User: What is the target, and what is its binding site like?

Model: It is a LysR substrate-binding domain-containing protein from Burkholderia gladioli. The site spans an exposed strand, helices rich in phenylalanine, and neighbouring loops. All structures and binding changes here come from a computational model assessing predicted interfaces, not from measurement.

User: The target sequence is: MIATRIGAFRPVVCVSPALLEKRGIPGTPADLADMPCVRFNGPMFSPDWSFRCPDTGRLVILPISPRLQVSSPDAAVDAAIRGLGFTQLLHYHVAEAVDAGKLEIVLDSFELDTVPIQLVHVSRNMMPLKLRRFLDFATPRFRESLSRFARQT

The starting minibinder, 90 residues long, is: DEFEEVFGQLPIDVKEIKKELNKKNVGSFFIRVSKKNYKKLMKALDEKDSEKKAKKIAKILKISLKEAKKIVSALKEGGFLIIVSYDDDN

Folding the sequences together gives this model.
């Protein structure tokens, strides 16, 4: 089998500036237990939020009681911009809103390591023509798109 | 839809990629694993016997043997996996 790295994910916690001013800056993940939270429900995402403690290097799993659960990243971003809560998403979900000043990233020092994304398929000796043509089409598009966010991670 | 969930907000035309997958009849699966289980999965994918491979995959991913056999069959027919490997140290 061949594994090709096509990029990486960066999980971040975001919040609107207005909600952040009202509630204060969380110093640790435990501070989020008392905050309104918006949870994105997706099959590739954990229902609990994970962090890495900078002092110990240990994984911290925060059970949340979300005020709102949504089924798309766009809905979570919109809810967070409207000040409905803190949300954990991938950086590319929120990058535009963060650049526009509509959201702020918090708990940066508690972020997990970036999460590699790999495309795994049969070796070239066993590769059907349909797969080779698809990879020639898709791989440069993934790499070009995801390289933009690798510089910011 | 896992493609839209994972890639939908990137500056990439996910609809174009999905259209190419369908046109070429290329199967795909999205898998979230720990880095430890990623290593085990890659070793299991190198198993030559399809029945043993499916059993190993089912155990590692905690899925049914039926679902594991779908993955094995898709890879054999020229499909691929998208694997997201996360850190899971305690």
């Amino acid at each position: 089998m061949i594994a090709t790295r096509i990029g990486a994910f960066r999980p971040v916690v975001c919040v609107s500036p207005a909600l952040l001013e009202k509630r204060g800056i969380p110093g640790t993940p435990a501070d989020l237990a008392d905050m309104p939270c918006v949870r994105f429900n997706g099959p590739m995402f954990s229902p609990d939020w994970s962090f890495r403690c900078p002092d110990t290097g240990r994984l911290v799993i925060l059970p949340i009681s979300p005020r709102l659960q949504v089924s798309s990243p766009d809905a979570a971003v919109d809810a967070a911009i409207r000040g409905l809560g803190f949300t954990q998403l991938l950086h590319y979900h929120v990058a535009e809103a963060v650049d526009a000043g509509k959201l702020e990233i918090v708990l940066d020092s508690f972020e997990l390591d970036t999460v590699p994304i790999q495309l795994v398929h049969v070796s070239r000796n066993m590769m059907p023509l349909k797969l080779r043509r698809f990879l020639d089409f898709a791989t440069p598009r993934f790499r070009e798109s995801l390289s933009r966010f690798a510089r910011q991670t | 839809d896992e493609f839209e969930e994972v890639f939908g907000q990137l500056p990439i035309d996910v609809k174009e990629i999905k259209k190419e997958l369908n046109k070429k009849n290329v199967g795909s699966f999205f898998i979230r694993v720990s880095k430890k289980n990623y290593k085990k999965l890659m070793k299991a994918l190198d198993e030559k016997d399809s029945e043993k491979k499916a059993k190993k995959i089912a155990k590692i991913l905690k899925i049914s043997l039926k679902e594991a056999k779908k993955i094995v069959s898709a890879l054999k027919e020229g499909g691929f996996l998208i694997i997201v490997s996360y850190d899971d140290d305690n």

Each mutant builds on the best design so far. Is binding stronger or weaker with K24L+Y38F?

Model: Stronger, by prediction, so both substitutions carry forward. In binder helix 2, Lys24 lies against target Arg133 and Phe134; leucine keeps Phe134 and reaches Lys130 and Leu131. A nonpolar side chain plausibly suits this hydrophobic patch flanked by positive charges. Binder residue 38 touches target Gln118 with either ring. Neither substitution is tested alone.

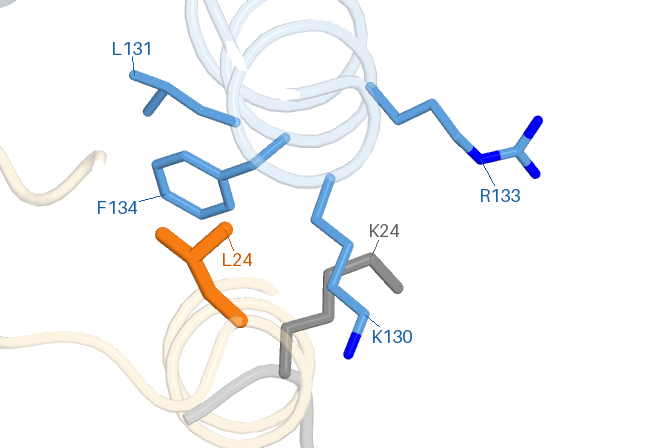
K24L, with the old side chain gray, the new one orange, and target Lys130, Leu131, Arg133 and Phe134 blue. Each close-up shows one of several predicted models, with close polar atoms joined by dashes; some don't hold up in repeat predictions, and the text doesn't count them.

User: What happens to binding with V6A+E67K+I82L+V84P?

Model: Predicted binding improves, and all four are kept. In binder helix 1, Ala6 touches target Pro43 instead of Phe9 and Met44. In binder strand 2, Leu82 still meets target Leu119, while Pro84 keeps target Met44 but leaves Val115 and Ile117. Proline may help by stiffening the backbone. Binder residue 67 makes no lasting contact either way.

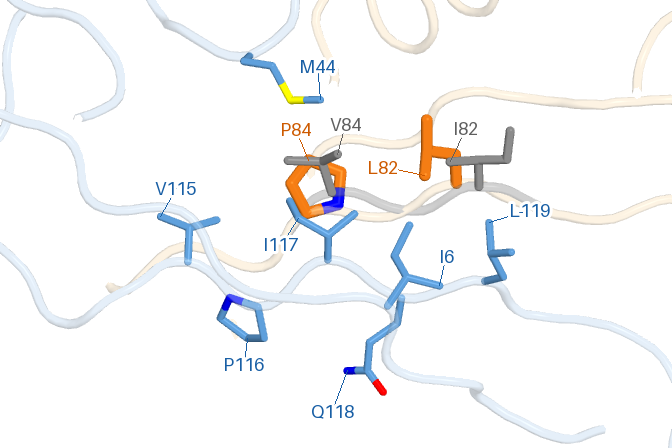
V84P and I82L beside target Met44, Val115, Ile117 and Leu119.

User: Does Q9M+V14Y+F30N+K53Y improve on the best design so far?

Model: No, predicted binding declines sharply. Binder Met9 spreads over the target loop around Pro43 and Met44, but replacing binder Phe30 with asparagine removes an aromatic contact with that loop, which may outweigh the gain. Neither new tyrosine settles against the target.

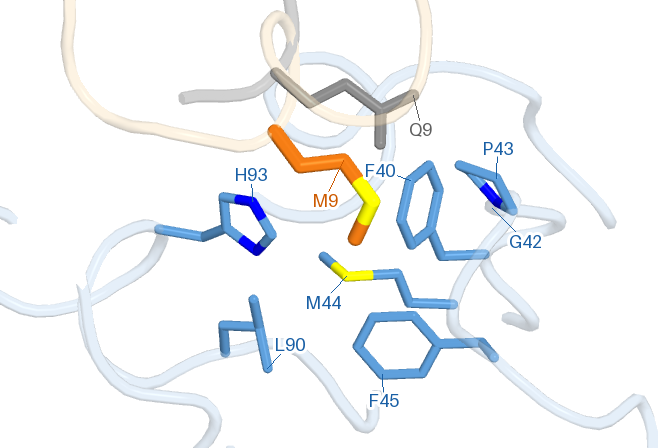
Q9M with target Phe40, Pro43, Met44 and His93.

User: Could F7I+I12V+I83V boost affinity?

Model: Yes, a boost is predicted, and this becomes the best design so far. Binder Ile7 retains the contact with target Phe142, and binder Val12 now joins it. Binder Val83 loses target Val120 but keeps its backbone hydrogen bond to Gln118. The smaller side chains may let helix 1 seat better, since binder Gln9 gains a hydrogen bond to the target's Met44 backbone.

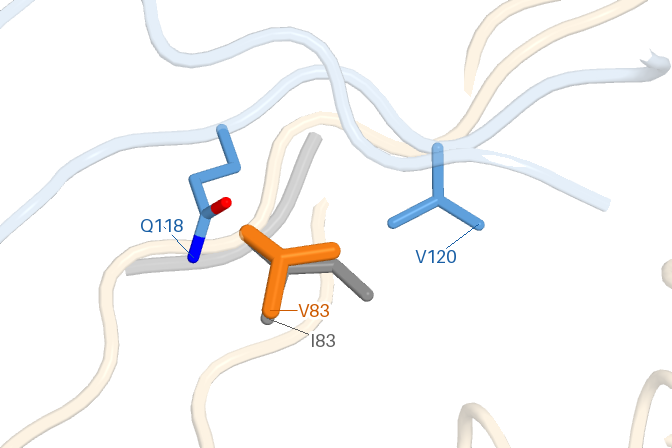
I83V beside target Gln118 and Val120.

User: Stronger or weaker with A6V+Q9L+L24N+F80V?

Model: Weaker, the model predicts. Binder Leu9 cannot make glutamine's side-chain hydrogen bond to target Met44, and binder Asn24 and Val80 both lose target Phe134. Uncovering that ring may cost more than binder Val6 gains against target Phe9 and Met44.

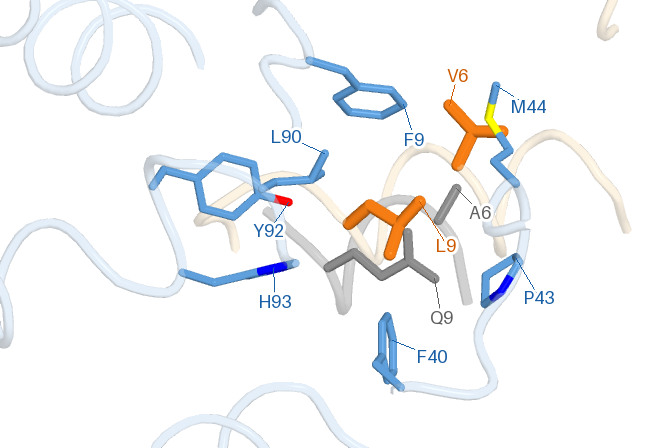
Q9L and A6V near target Phe9, Phe40, Met44 and Tyr92.

User: How does binding respond to A6S+V83A+D87G?

Model: It is expected to deteriorate greatly. Binder Asp87, in the loop after strand 2, forms a salt bridge with target Arg52 and a hydrogen bond to the target's Asp113 backbone. Glycine loses both, a likely cause. Binder Ala83 preserves the strand pairing, and Ser6 touches target Met44.

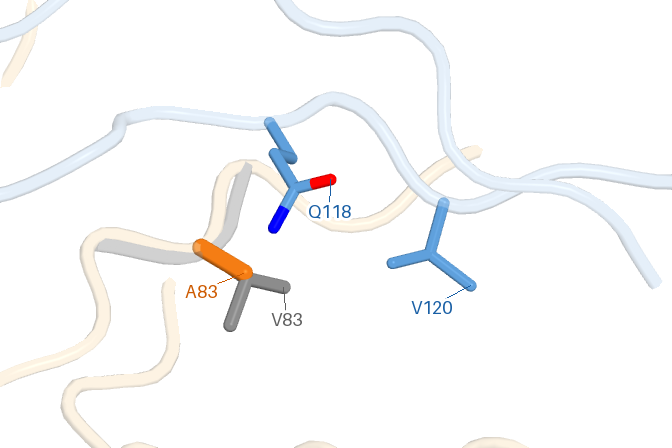
V83A with target Gln118 and Val120.

User: Is E5M+L81P an improvement on the best design so far?

Model: No, predicted binding is far worse, and the binder cannot be placed reliably. Before the change, binder Glu5 touches target Pro43, and binder Leu81 pairs its backbone with target Val120. Proline lacks an amide hydrogen, so it could break that pairing.

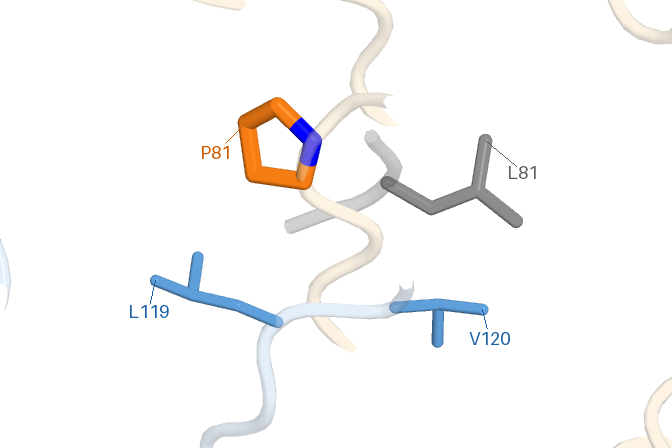
L81P beside target Leu119 and Val120.

User: Could I31V+K35P+E77N strengthen binding?

Model: No, a reduction is predicted. Binder Lys35 rests on target Pro116; proline loses that contact and may disturb helix 3. Binder residue 77 keeps its backbone hydrogen bond to target Lys130, and residue 31 has no stable target contact in either form.

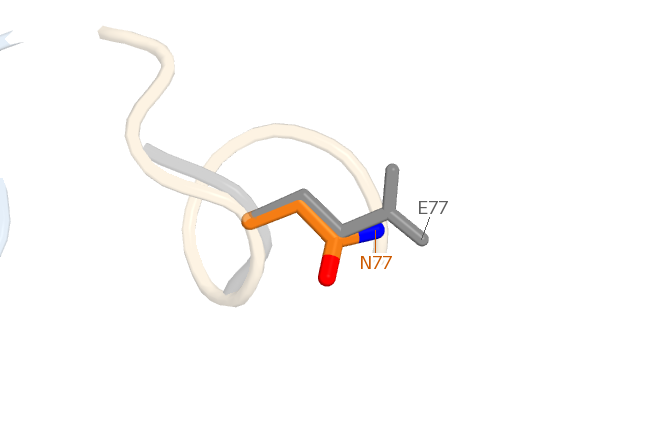
E77N, with no target residue close enough to be drawn.

User: Which describes binding with P11Y+I17V, stronger or weaker?

Model: Much weaker, as modelled. In the loop after binder helix 1, Pro11 nestles among target Tyr92, Ser145, Leu146 and Phe149. Tyrosine holds none of these, suggesting that proline's compact ring and fixed shape matter. Binder Val17 reaches additional target residues, apparently without compensating.

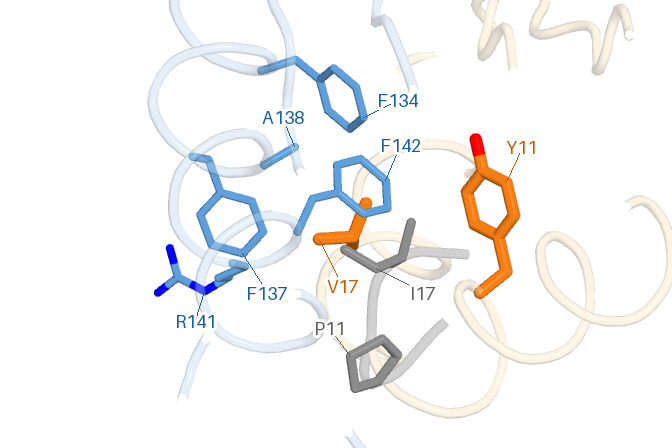
P11Y and I17V near target Phe134, Ala138 and Phe142, with the old binder laid onto the new pose.

User: What happens when the binder carries A6W+G78Y?

Model: Computed binding deteriorates steeply. Binder Ala6 only grazes the target, whereas tryptophan presses against target Phe9, Met44 and Ile117. Its bulk may displace binder Gln9, which loses its hydrogen bond to target Met44. Binder residue 78 just brushes target Pro128 and Leu131 either way.

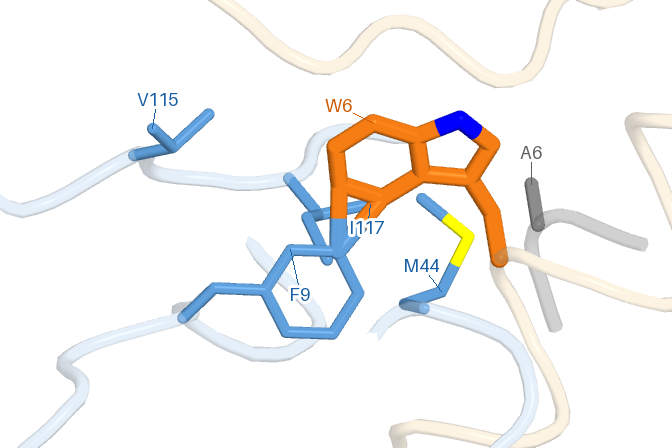
A6W with target Phe9, Met44 and Ile117, the old binder overlaid on the new pose.

User: Does E20R+V83L+S85Y+D87Y bind better than the best design so far?

Model: No, it is predicted to bind far worse. Binder Leu83 adds contact with target Val120, binder Tyr85 hydrogen-bonds to target Gln118, and binder Arg20 keeps glutamate's neighbours. However, the salt bridges from binder Asp87 to target Arg52 and from binder Glu16 to target Arg141 disappear, perhaps outweighing the added packing.

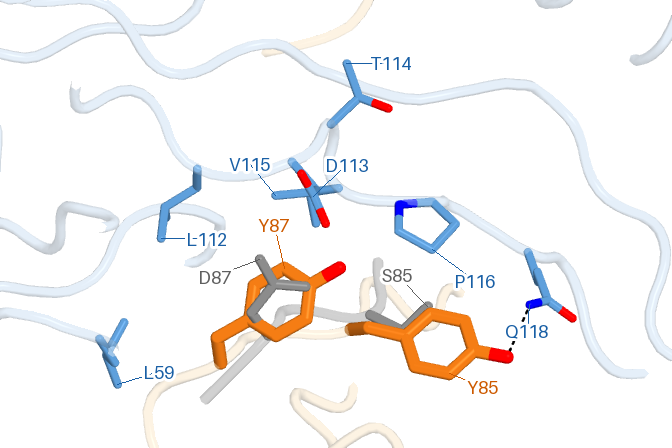
D87Y and S85Y beside target Asp113, Pro116 and Gln118.

User: Might I7F+Q9H+V12I+Y86F raise affinity?

Model: No, predicted affinity falls a long way. Binder His9 shifts to target Pro73, and binder Phe86 lacks tyrosine's hydroxyl, so both positions lose hydrogen bonds to the target's Met44 backbone. That seems a likelier cause than the reversions at binder positions 7 and 12, which still touch target Phe142.

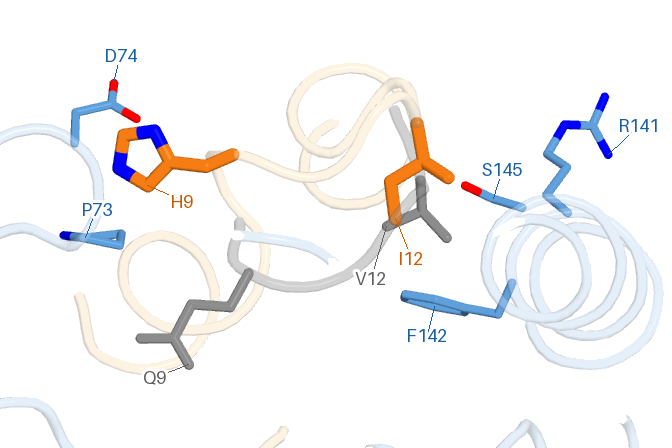
Q9H and V12I near target Pro73 and Phe142, with the old binder laid onto the new pose.

User: Is binding stronger or weaker for E5Q+L21K+L45N+L81F?

Model: Far weaker in the prediction, with no dependable bound arrangement to inspect. Binder Leu21 and Leu45 normally cover target Phe134 and Met1, respectively, and polar replacements probably suit those greasy partners poorly. Changes to binder Glu5, by target Pro43, and binder Leu81, by target Val120, could also contribute.

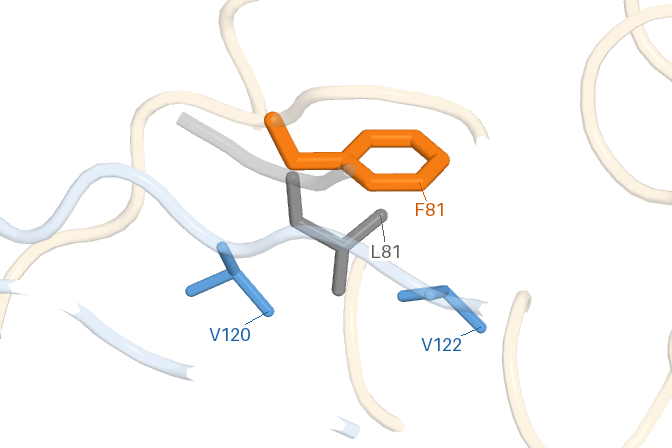
L81F with target Val120 and Val122.

User: What does L10A+F30Y+G78M do to binding?

Model: Modelled binding deteriorates severely, and the binder's placement becomes uncertain. Binder Leu10 bridges target Met44, Ile117 and Phe142, a span alanine is probably too short to fill. Effects from binder position 30, against target Pro43 and Met44, or the peripheral position 78 cannot be separated out.

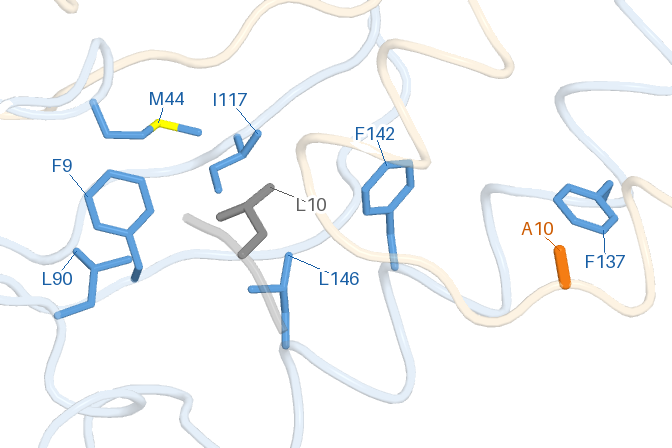
L10A among target Met44, Ile117 and Phe142, with the mutant laid onto the earlier design's pose.

User: Compared with the best design so far, does R32Q+F80A improve binding?

Model: No, a large decline is predicted, without a trustworthy pose. Binder Phe80 in strand 2 touches target Leu119 and Phe134, so alanine would probably leave a cavity between them. Binder Arg32's contact with target Ser46 may also suffer.

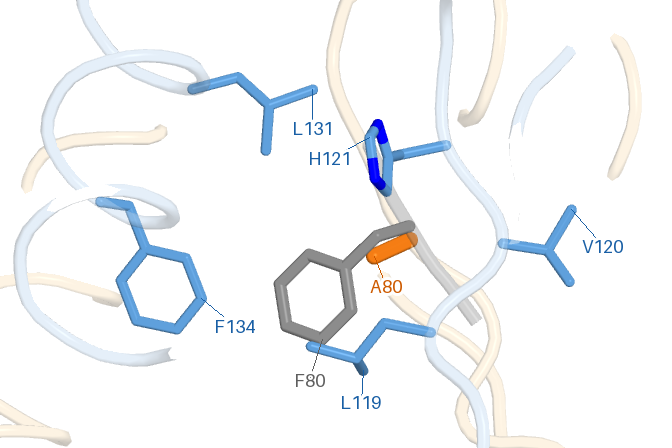
F80A beside target Leu119, Leu131 and Phe134.

User: Could Q9R+E16D+D87M tighten binding?

Model: No, it is expected to reduce binding. Binder Arg9 hydrogen-bonds to the backbone of target Ser71 instead of Met44. The shorter binder Asp16 loses the salt bridge to target Arg141, and binder Met87 touches target Arg52 without pairing with its charge. Any of these could contribute.

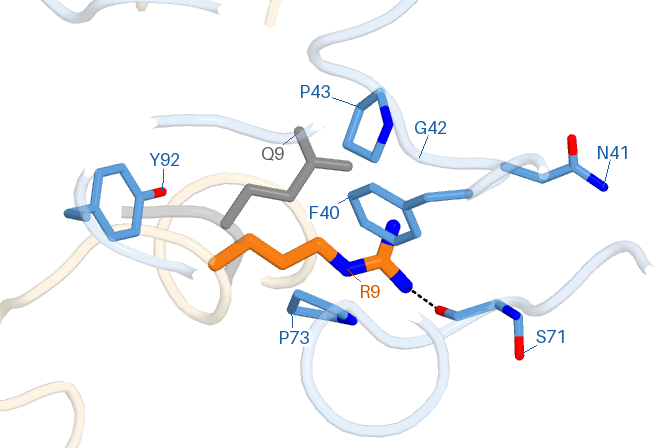
Q9R with target Phe40, Pro43, Ser71 and Pro73.

User: Stronger or weaker with V12A+I17M+R32E?

Model: Much weaker by prediction, and the binder shifts position. Binder Ala12 loses target Phe142, while binder Met17 leaves target Phe134 and Ala138 for Ile6. Binder Glu32 trades target Ser46 for hydrogen bonds to Tyr92 and His93, which apparently cannot replace the lost hydrophobic fit.

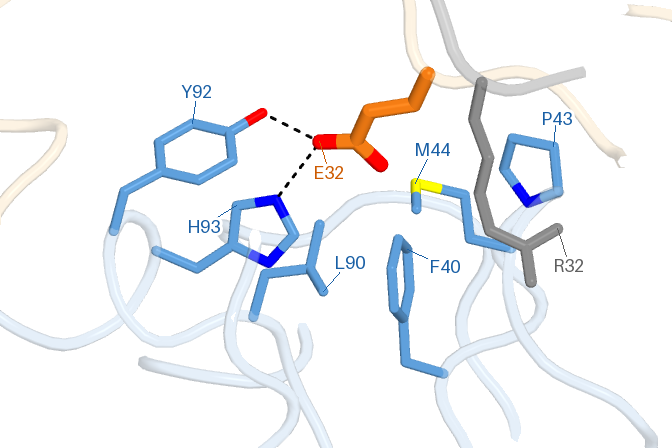
R32E near target Met44, Tyr92 and His93, the old binder overlaid on the new pose.

User: How does binding change with L45K+P84K?

Model: It is predicted to deteriorate greatly. Binder Lys45 still touches target Met1. Binder Lys84 loses target Phe9 but gains Val115, Ile117 and a hydrogen bond to the Met44 backbone. The contacts alone do not explain the drop; placing charges in nonpolar surroundings might.

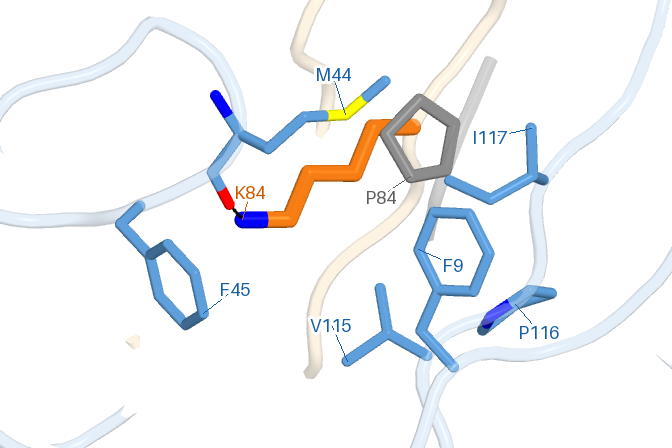
P84K among target Phe9, Met44, Val115 and Ile117.

User: Which design is best overall?

Model: The one carrying V6A+F7I+I12V+K24L+Y38F+E67K+I82L+I83V+V84P. It is predicted to bind far better than the start, with a confidently modelled interface.

Its sequence is: DEFEEAIGQLPVDVKEIKKELNKLNVGSFFIRVSKKNFKKLMKALDEKDSEKKAKKIAKILKISLKKAKKIVSALKEGGFLLVPSYDDDN

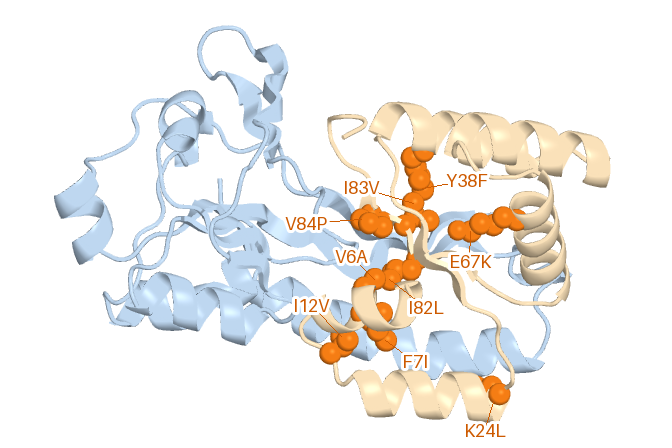
The final complex, with the target pale blue, the binder pale orange, and side chains that differ from the start as orange spheres.

User: What does this target want from a binder?

Model: The predictions favor a strand that pairs with the target's own, through the backbones of binder residues 81, 83 and 85 against target Val120, Gln118 and Pro116. Hydrophobic side chains surround it: binder Ile17, Leu21, Leu24 and Phe80 on target Phe134, and binder Ile7, Leu10 and Val12 on target Phe142. Compact residues suit the binder at Ala6, Pro11 and Pro84.

They also favor specific polar partners: binder Gln9 and Tyr86 donating hydrogen bonds to the target's Met44 backbone, and acidic binder Glu16 and Asp87 facing target Arg141 and Arg52.

On the binder, they argue against proline at 81, bulk at 6 or 11, shrinking Leu10 or Phe80, and polar residues at 21, 24, 45 or 84. Because every mutant combines substitutions, these preferences are inferences, but extra packing repeatedly fails to rescue predicted binding when the polar partners are lost.